User: The target is the sulfurtransferase complex subunit TusB from Aliidiomarina.

Target sequence: MALLHVFSSFESFQRGISVIHSMSDEDSVLLRADALYQLVGDAQFGPRCHALKTDALARGLNPELFASVQWIDYADWVDLVVAHDASIDW

Starting minibinder: MSRREFIKELMKKFLKNAQEAFERGESPDDPETVELAKQIVTLAEPVADRIQALLSVMKSPGYKGKPWYEALGYKSPEEFYDALVEALDQ

The predicted pose of the binder on its target:
Amino acid sequence: MALLHVFSSFESFQRGISVIHSMSDEDSVLLRADALYQLVGDAQFGPRCHALKTDALARGLNPELFASVQWIDYADWVDLVVAHDASIDW
Amino acid sequence: MSRREFIKELMKKFLKNAQEAFERGESPDDPETVELAKQIVTLAEPVADRIQALLSVMKSPGYKGKPWYEALGYKSPEEFYDALVEALDQ
Repeated sequence: MALLHVFSSFESFQRGISVIHSMSDEDSVLLRADALYQLVGDAQFGPRCHALKTDALARGLNPELFASVQWIDYADWVDLVVAHDASIDW
Repeated sequence: MSRREFIKELMKKFLKNAQEAFERGESPDDPETVELAKQIVTLAEPVADRIQALLSVMKSPGYKGKPWYEALGYKSPEEFYDALVEALDQ
């Protein structure tokens, strides 16, 4: 079962780290909204971690400074939802 | 046809397809519906979060026994459409 894990708050950071370390190889992560502030810290993000570019730009975060995530737009997000069996909001 | 009217027609078709998928107990992931969603979120960023919320709700674990629009906090598909149009005009 492939799950898309969507994090939209800063407070979900601990869950984001735990999910990234324990999720199956079929799972993916999307960071958006205030969850994007988690990129400023020392946390490592896996190759299946995505971040919403427009939310970052609205917050003054420069995507070029955070190469450990895959930057996506809304159309890419539609594709992610369709490619997974379920979408979970944390 | 104006850009606004074109986007509204895409939204109507998308919502019609989503409602029909819901009535069949299916996710709205057929190619036509996916392409409509991608066009809408690309052309009309102000409505993108609402389009994504609908897709995510119909892919959510535990999504059962209630209409997609009730899961999003609306009384009807028409109320949701009105909210999309209101957002589009911002």

Reply: Every structure and effect described here comes from computed predictions, not measurements.

User: Is binding preserved in the variant with E45R, A48L and S56G?

Reply: No, predicted binding falls sharply. On binder helix 3, E45 originally rests against the target's T54 and A48 against its Y74, while S56 makes little contact. The variant has no reliable placement, so contacts cannot show which mutation is responsible.

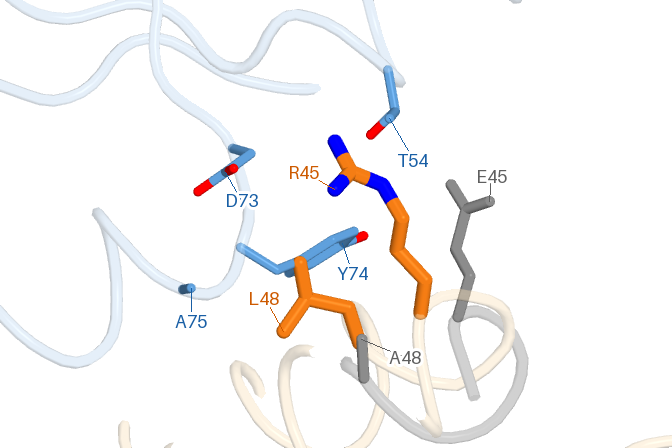
E45R and A48L overlaid on the template's pose near target T54, D73, Y74 and A75, with old side chains gray, new ones orange and target residues blue. Only one of the repeated predictions is pictured each time, with dashes for its possible hydrogen bonds; a bond that most other predictions lack is treated as absent in the text.

User: Do Q52I and L55A strengthen or weaken the complex?

Reply: They are predicted to strengthen it, making this the template. On helix 3, I52 gives up glutamine's hydrogen bond to the target's Y74 backbone and lies against its W77 and V78, a hydrophobic patch that plausibly suits isoleucine. A55 loses leucine's contact with target V78. Neither mutation is isolated here.

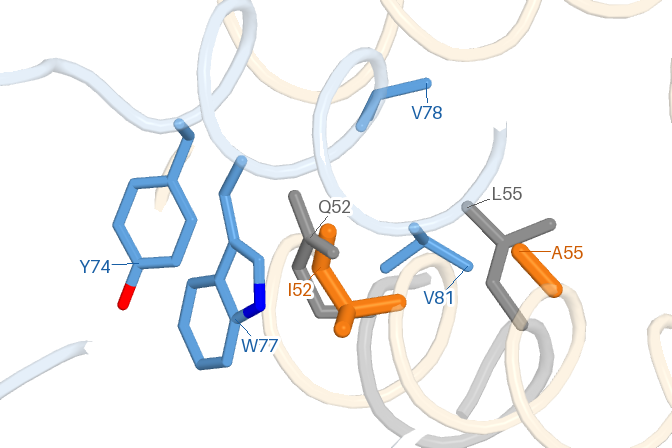
Q52I and L55A beside target Y74, W77, V78 and V81.

User: Tag the S56T, K59V, Y63E variant: better, worse or tie.

Reply: Better, by prediction, and all three carry forward. V59, late in helix 3, loses lysine's hydrogen bonds to the target backbone but still meets target V81 and V82 and adds D85. Binder S60 now reaches target A86. Position 56 still only grazes the target, and loop position 63 has no lasting contact.

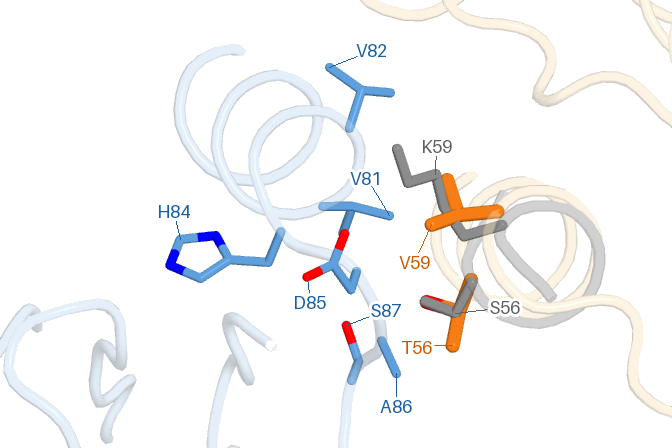
K59V and S56T near target V81, V82, D85 and S87.

User: Quick check on D49R: gain, loss or wash?

Reply: A large predicted loss. D49, on helix 3, forms a salt bridge with the target's R32 and a hydrogen bond to its Y74. Arginine loses both and puts a positive charge beside R32, which probably repels it.

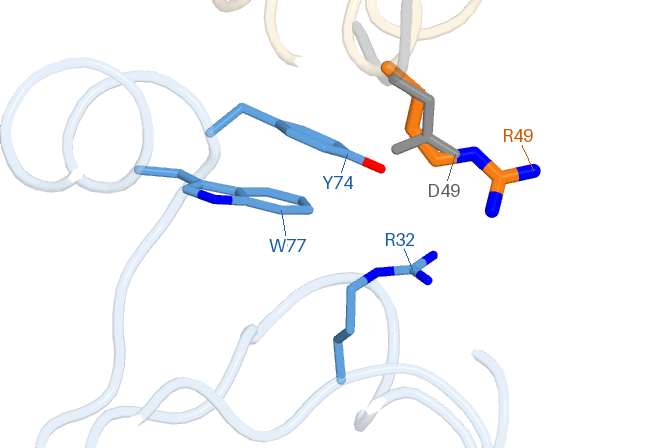
D49R with target R32, Y74 and W77.

User: In which direction does K38R push binding?

Reply: Predicted binding stays about level, so the template keeps K38. On helix 2, either residue lies against target A75, V78 and D79 and forms a salt bridge with D79. Arginine's added hydrogen bond to the A75 backbone brings no evident benefit.

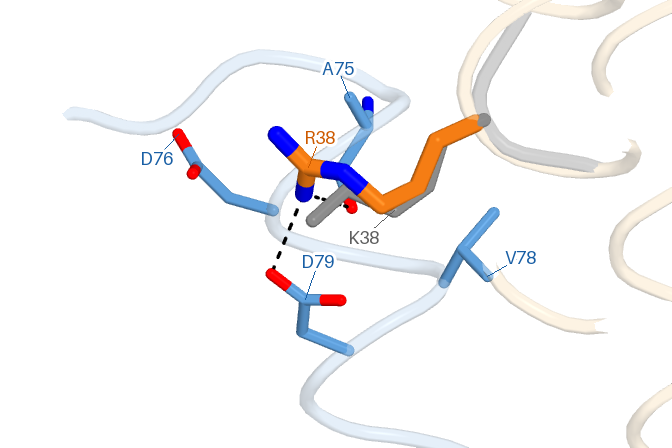
K38R with target A75, V78 and D79.

User: Would K38I with V41T be a step backward?

Reply: Yes, predicted binding worsens greatly, with no dependable pose. Isoleucine cannot form lysine's salt bridge to target D79, and threonine puts a hydroxyl where V41 meets target Y74, A75 and V78. Either helix 2 mutation could be costly.

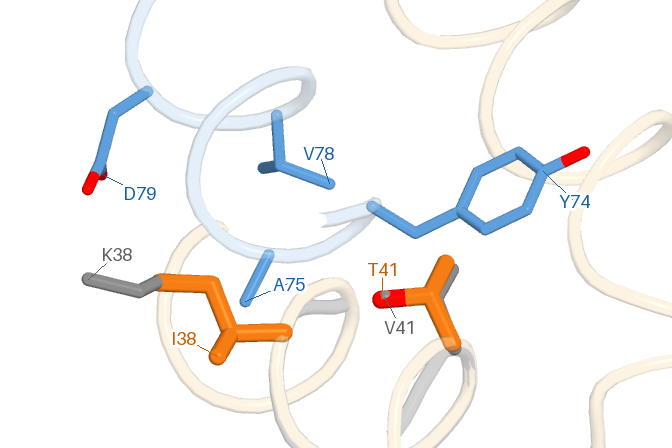
K38I and V41T overlaid on the template's pose near target Y74, A75, V78 and D79.

User: Is binding preserved with E35A, D49E and V59K?

Reply: Yes, essentially preserved in the prediction, and the template stays. E49 keeps the bonds to target R32 and Y74, though it approaches the like-charged D55. K59 regains hydrogen bonds to the target backbone at V82 and H84, while position 35 remains off the interface. Contacts with target T54 and A86 lapse, so gains and losses may cancel.

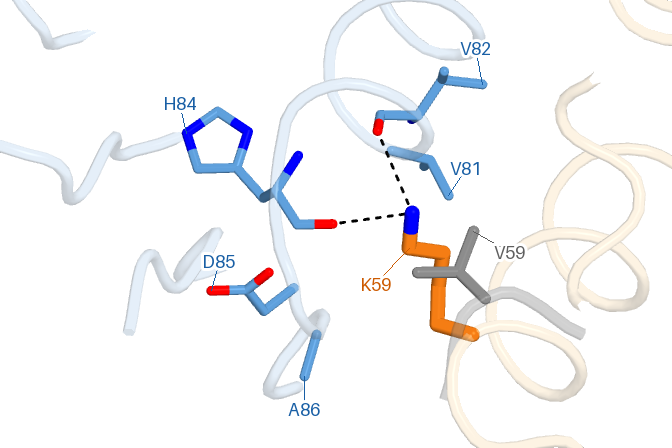
V59K with target V81, V82, H84 and D85.

User: Does A55L strengthen or weaken the complex?

Reply: It strengthens the modelled complex and joins the template. Alanine only skims target V81, whereas the restored leucine reaches target V78, probably burying more hydrophobic surface. This suggests the earlier Q52I and L55A pair gained through Q52I.

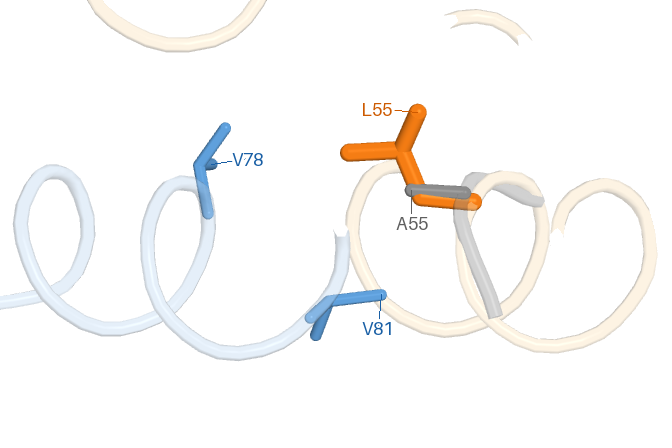
A55L with target V78 and V81.

User: How would you tag A48S with D49E: better, worse or tie?

Reply: Far worse, as computed, with no trustworthy placement. In the template, both positions touch target Y74. Since D49E is tolerated in an earlier combination, suspicion falls on the polar serine beside that ring, but A48S is never tested alone.

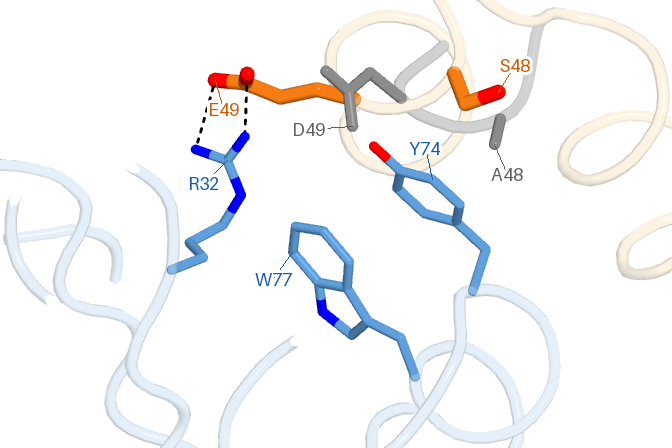
D49E and A48S with target R32, Y74 and W77.

User: I52Y plus V59H: gain, loss or wash?

Reply: A heavy predicted loss. The template's I52 fits against target W77 and V78, and its V59 against target V82. Bulkier rings may not fit there, but the variant's pose is too uncertain to tell.

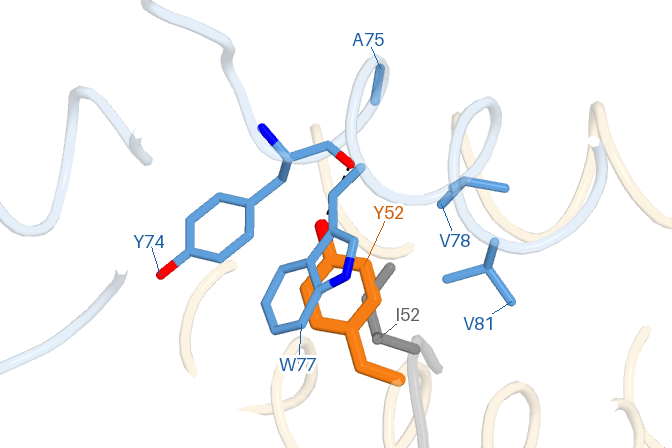
I52Y with target Y74, W77, V78 and V81.

User: Which way does D49S push binding?

Reply: Downward, in the prediction. Short, neutral serine hardly reaches target R32 and Y74, losing aspartate's salt bridge and hydrogen bond. Removing the acid appears costly even without introducing a positive charge.

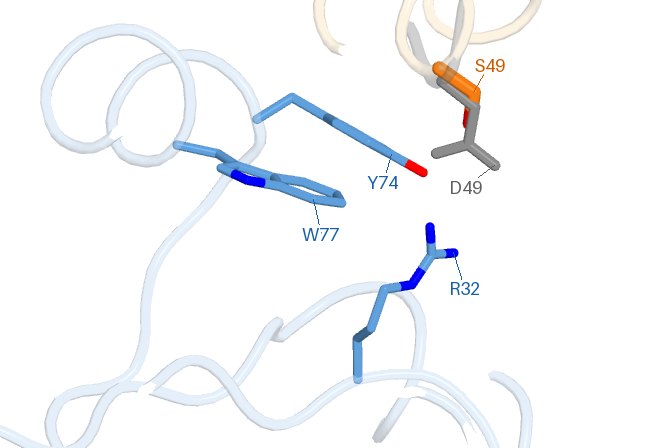
D49S with target R32, Y74 and W77.

User: Would V41I set this binder back?

Reply: Yes, predicted binding worsens. Valine touches target Y74, A75 and V78, while isoleucine keeps only Y74. Binder E45 also loses target T54, and binder K38 sits less snugly against target D79. The extra methyl group may nudge the helices apart.

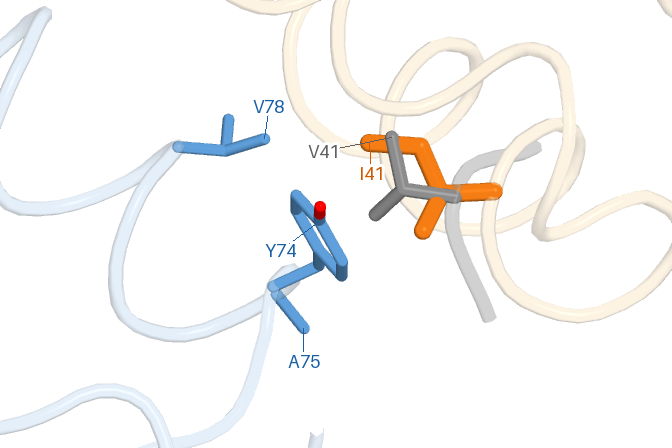
V41I with target Y74, A75 and V78.

User: Does the E45H, D49Q variant preserve binding?

Reply: No, it is predicted to drop steeply, and the binder shifts position. H45 keeps target Y74 but loses glutamate's hydrogen bond to target T54. Neutral Q49 merely brushes target R32 and Y74. Both lost polar anchors probably contribute.

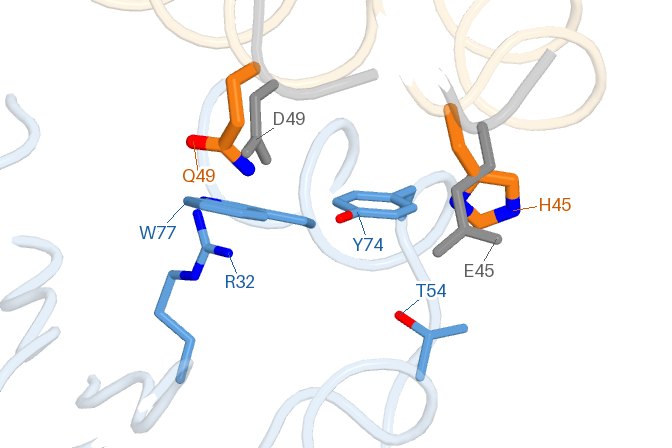
D49Q and E45H with target R32, T54 and Y74.

User: Do P28V and L55H strengthen or weaken the complex?

Reply: They greatly weaken the modelled complex. Loop position 28 loses only a faint contact with target V82. The more polar H55 fails to reproduce leucine's packing against target V78, which binder V41 also loses. Uncovering that hydrophobic residue seems the likelier cause.

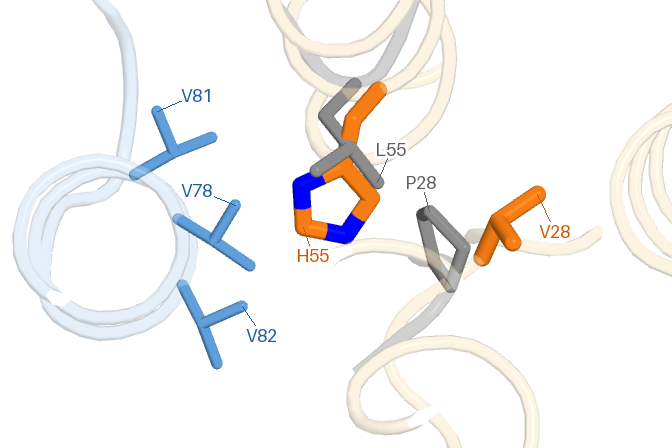
L55H and P28V with target V78, V81 and V82.

User: Tag D29E, I52L and V59K together: better, worse or tie.

Reply: Worse, by prediction. Loop position 29 stays marginal, L52 keeps target W77 and V78, and K59 trades target V82 for V81 and a hydrogen bond to the H84 backbone. Binder V41 and S60 lose target V78 and A86, respectively. The contacts single out no one mutation.

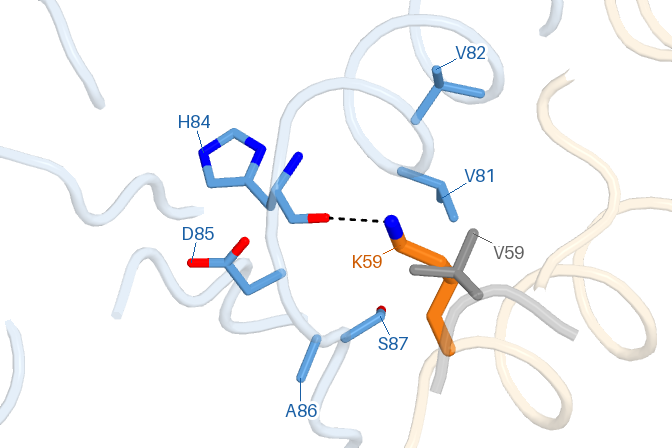
V59K with target V81, V82, H84 and A86.

User: Quick check on D29M, E45Y and D49W: gain, loss or wash?

Reply: A large computed loss. M29 loses a glancing contact, Y45 keeps target Y74 but releases T54, and W49 loses the bonds to target R32 and Y74. Aromatic bulk seems a poor substitute for the helix 3 acids.

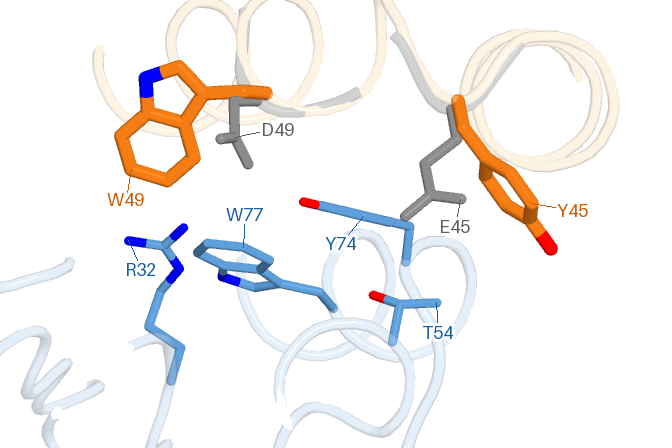
D49W and E45Y with target R32, T54 and Y74.

User: In which direction do K38N, A48E and T56L push binding?

Reply: Far downward, as predicted, leaving no reliable pose. The mutations remove the charge paired with target D79, put an acid where alanine meets target Y74, and enlarge a peripheral side chain. Their effects cannot be separated.

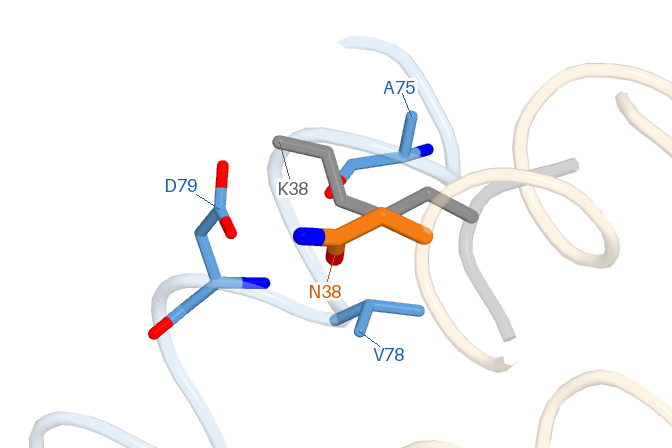
K38N overlaid on the template's pose near target A75, V78 and D79.

User: Would P28Y, K38N and E45N be a step backward?

Reply: Yes, a large one in predicted binding. N38 swaps the salt bridge to target D79 for a hydrogen bond and loses target A75. N45 loses target T54, and Y28 makes no consistent contact. The shorter, neutral asparagines probably anchor the binder less well.

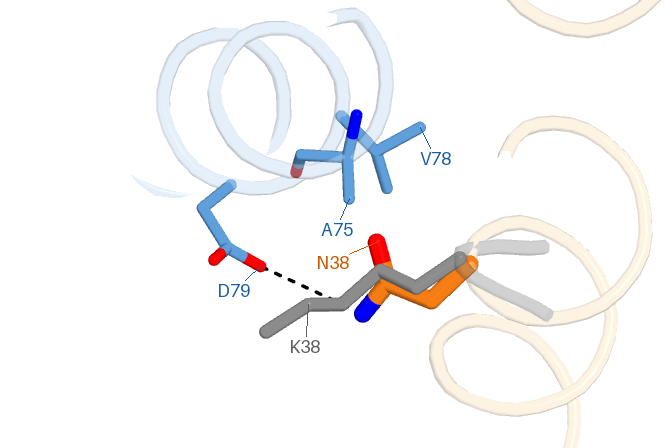
K38N with target A75, V78 and D79.

User: Is binding preserved in the A48Y variant?

Reply: No, predicted binding is much reduced. Tyrosine keeps target Y74, adds W77 and hydrogen-bonds to R32, but binder V41 loses target A75 and binder E45 loses target T54. The large ring may gain its contacts by displacing its neighbors.

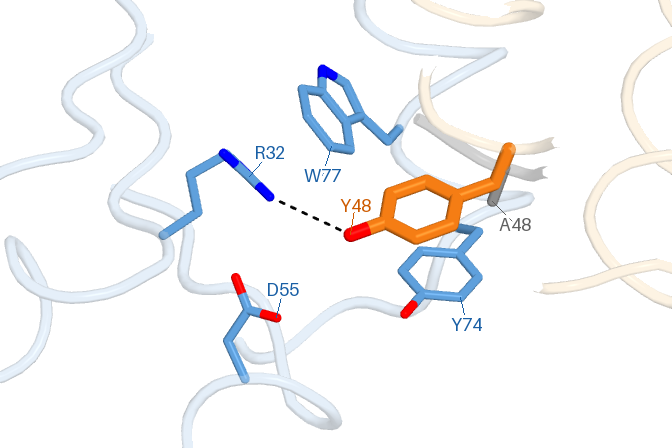
A48Y with target R32, D55, Y74 and W77.

User: Which design is best overall?

Reply: The template carrying Q52I, S56T, K59V and Y63E, with L55 restored. It is predicted to bind far better than the start, with a confidently modelled interface.

Final sequence: MSRREFIKELMKKFLKNAQEAFERGESPDDPETVELAKQIVTLAEPVADRIIALLTVMVSPGEKGKPWYEALGYKSPEEFYDALVEALDQ

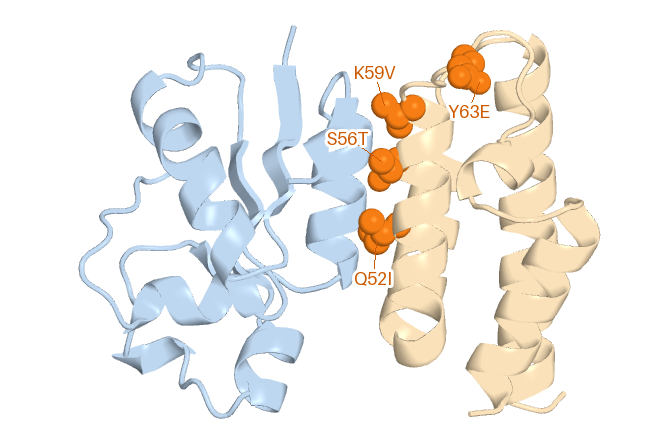
The final complex, with the target pale blue, the binder pale orange and side chains that differ from the start as orange spheres.

User: What does this target want from a binder?

Reply: The predictions favor a closely fitted hydrophobic center over the target's Y74, W77 and V78: valine at binder position 41, alanine at 48, isoleucine at 52 and leucine at 55. Binder A37 also covers target V78, while binder V34 and V59 cover target V82, though lysine at 59 is tolerated in one combination.

Around that center, they favor an acid at 49 for target R32 and Y74, and lysine or arginine at 38 for target D79. Glutamate at 45 appears useful for target T54, although it is never mutated alone.

They disfavor extra bulk at 41 or 48 and a neutral or positive residue at 49. On the less certain evidence of combined mutations, they also disfavor removing the charge at 38 or placing polar side chains in the hydrophobic center.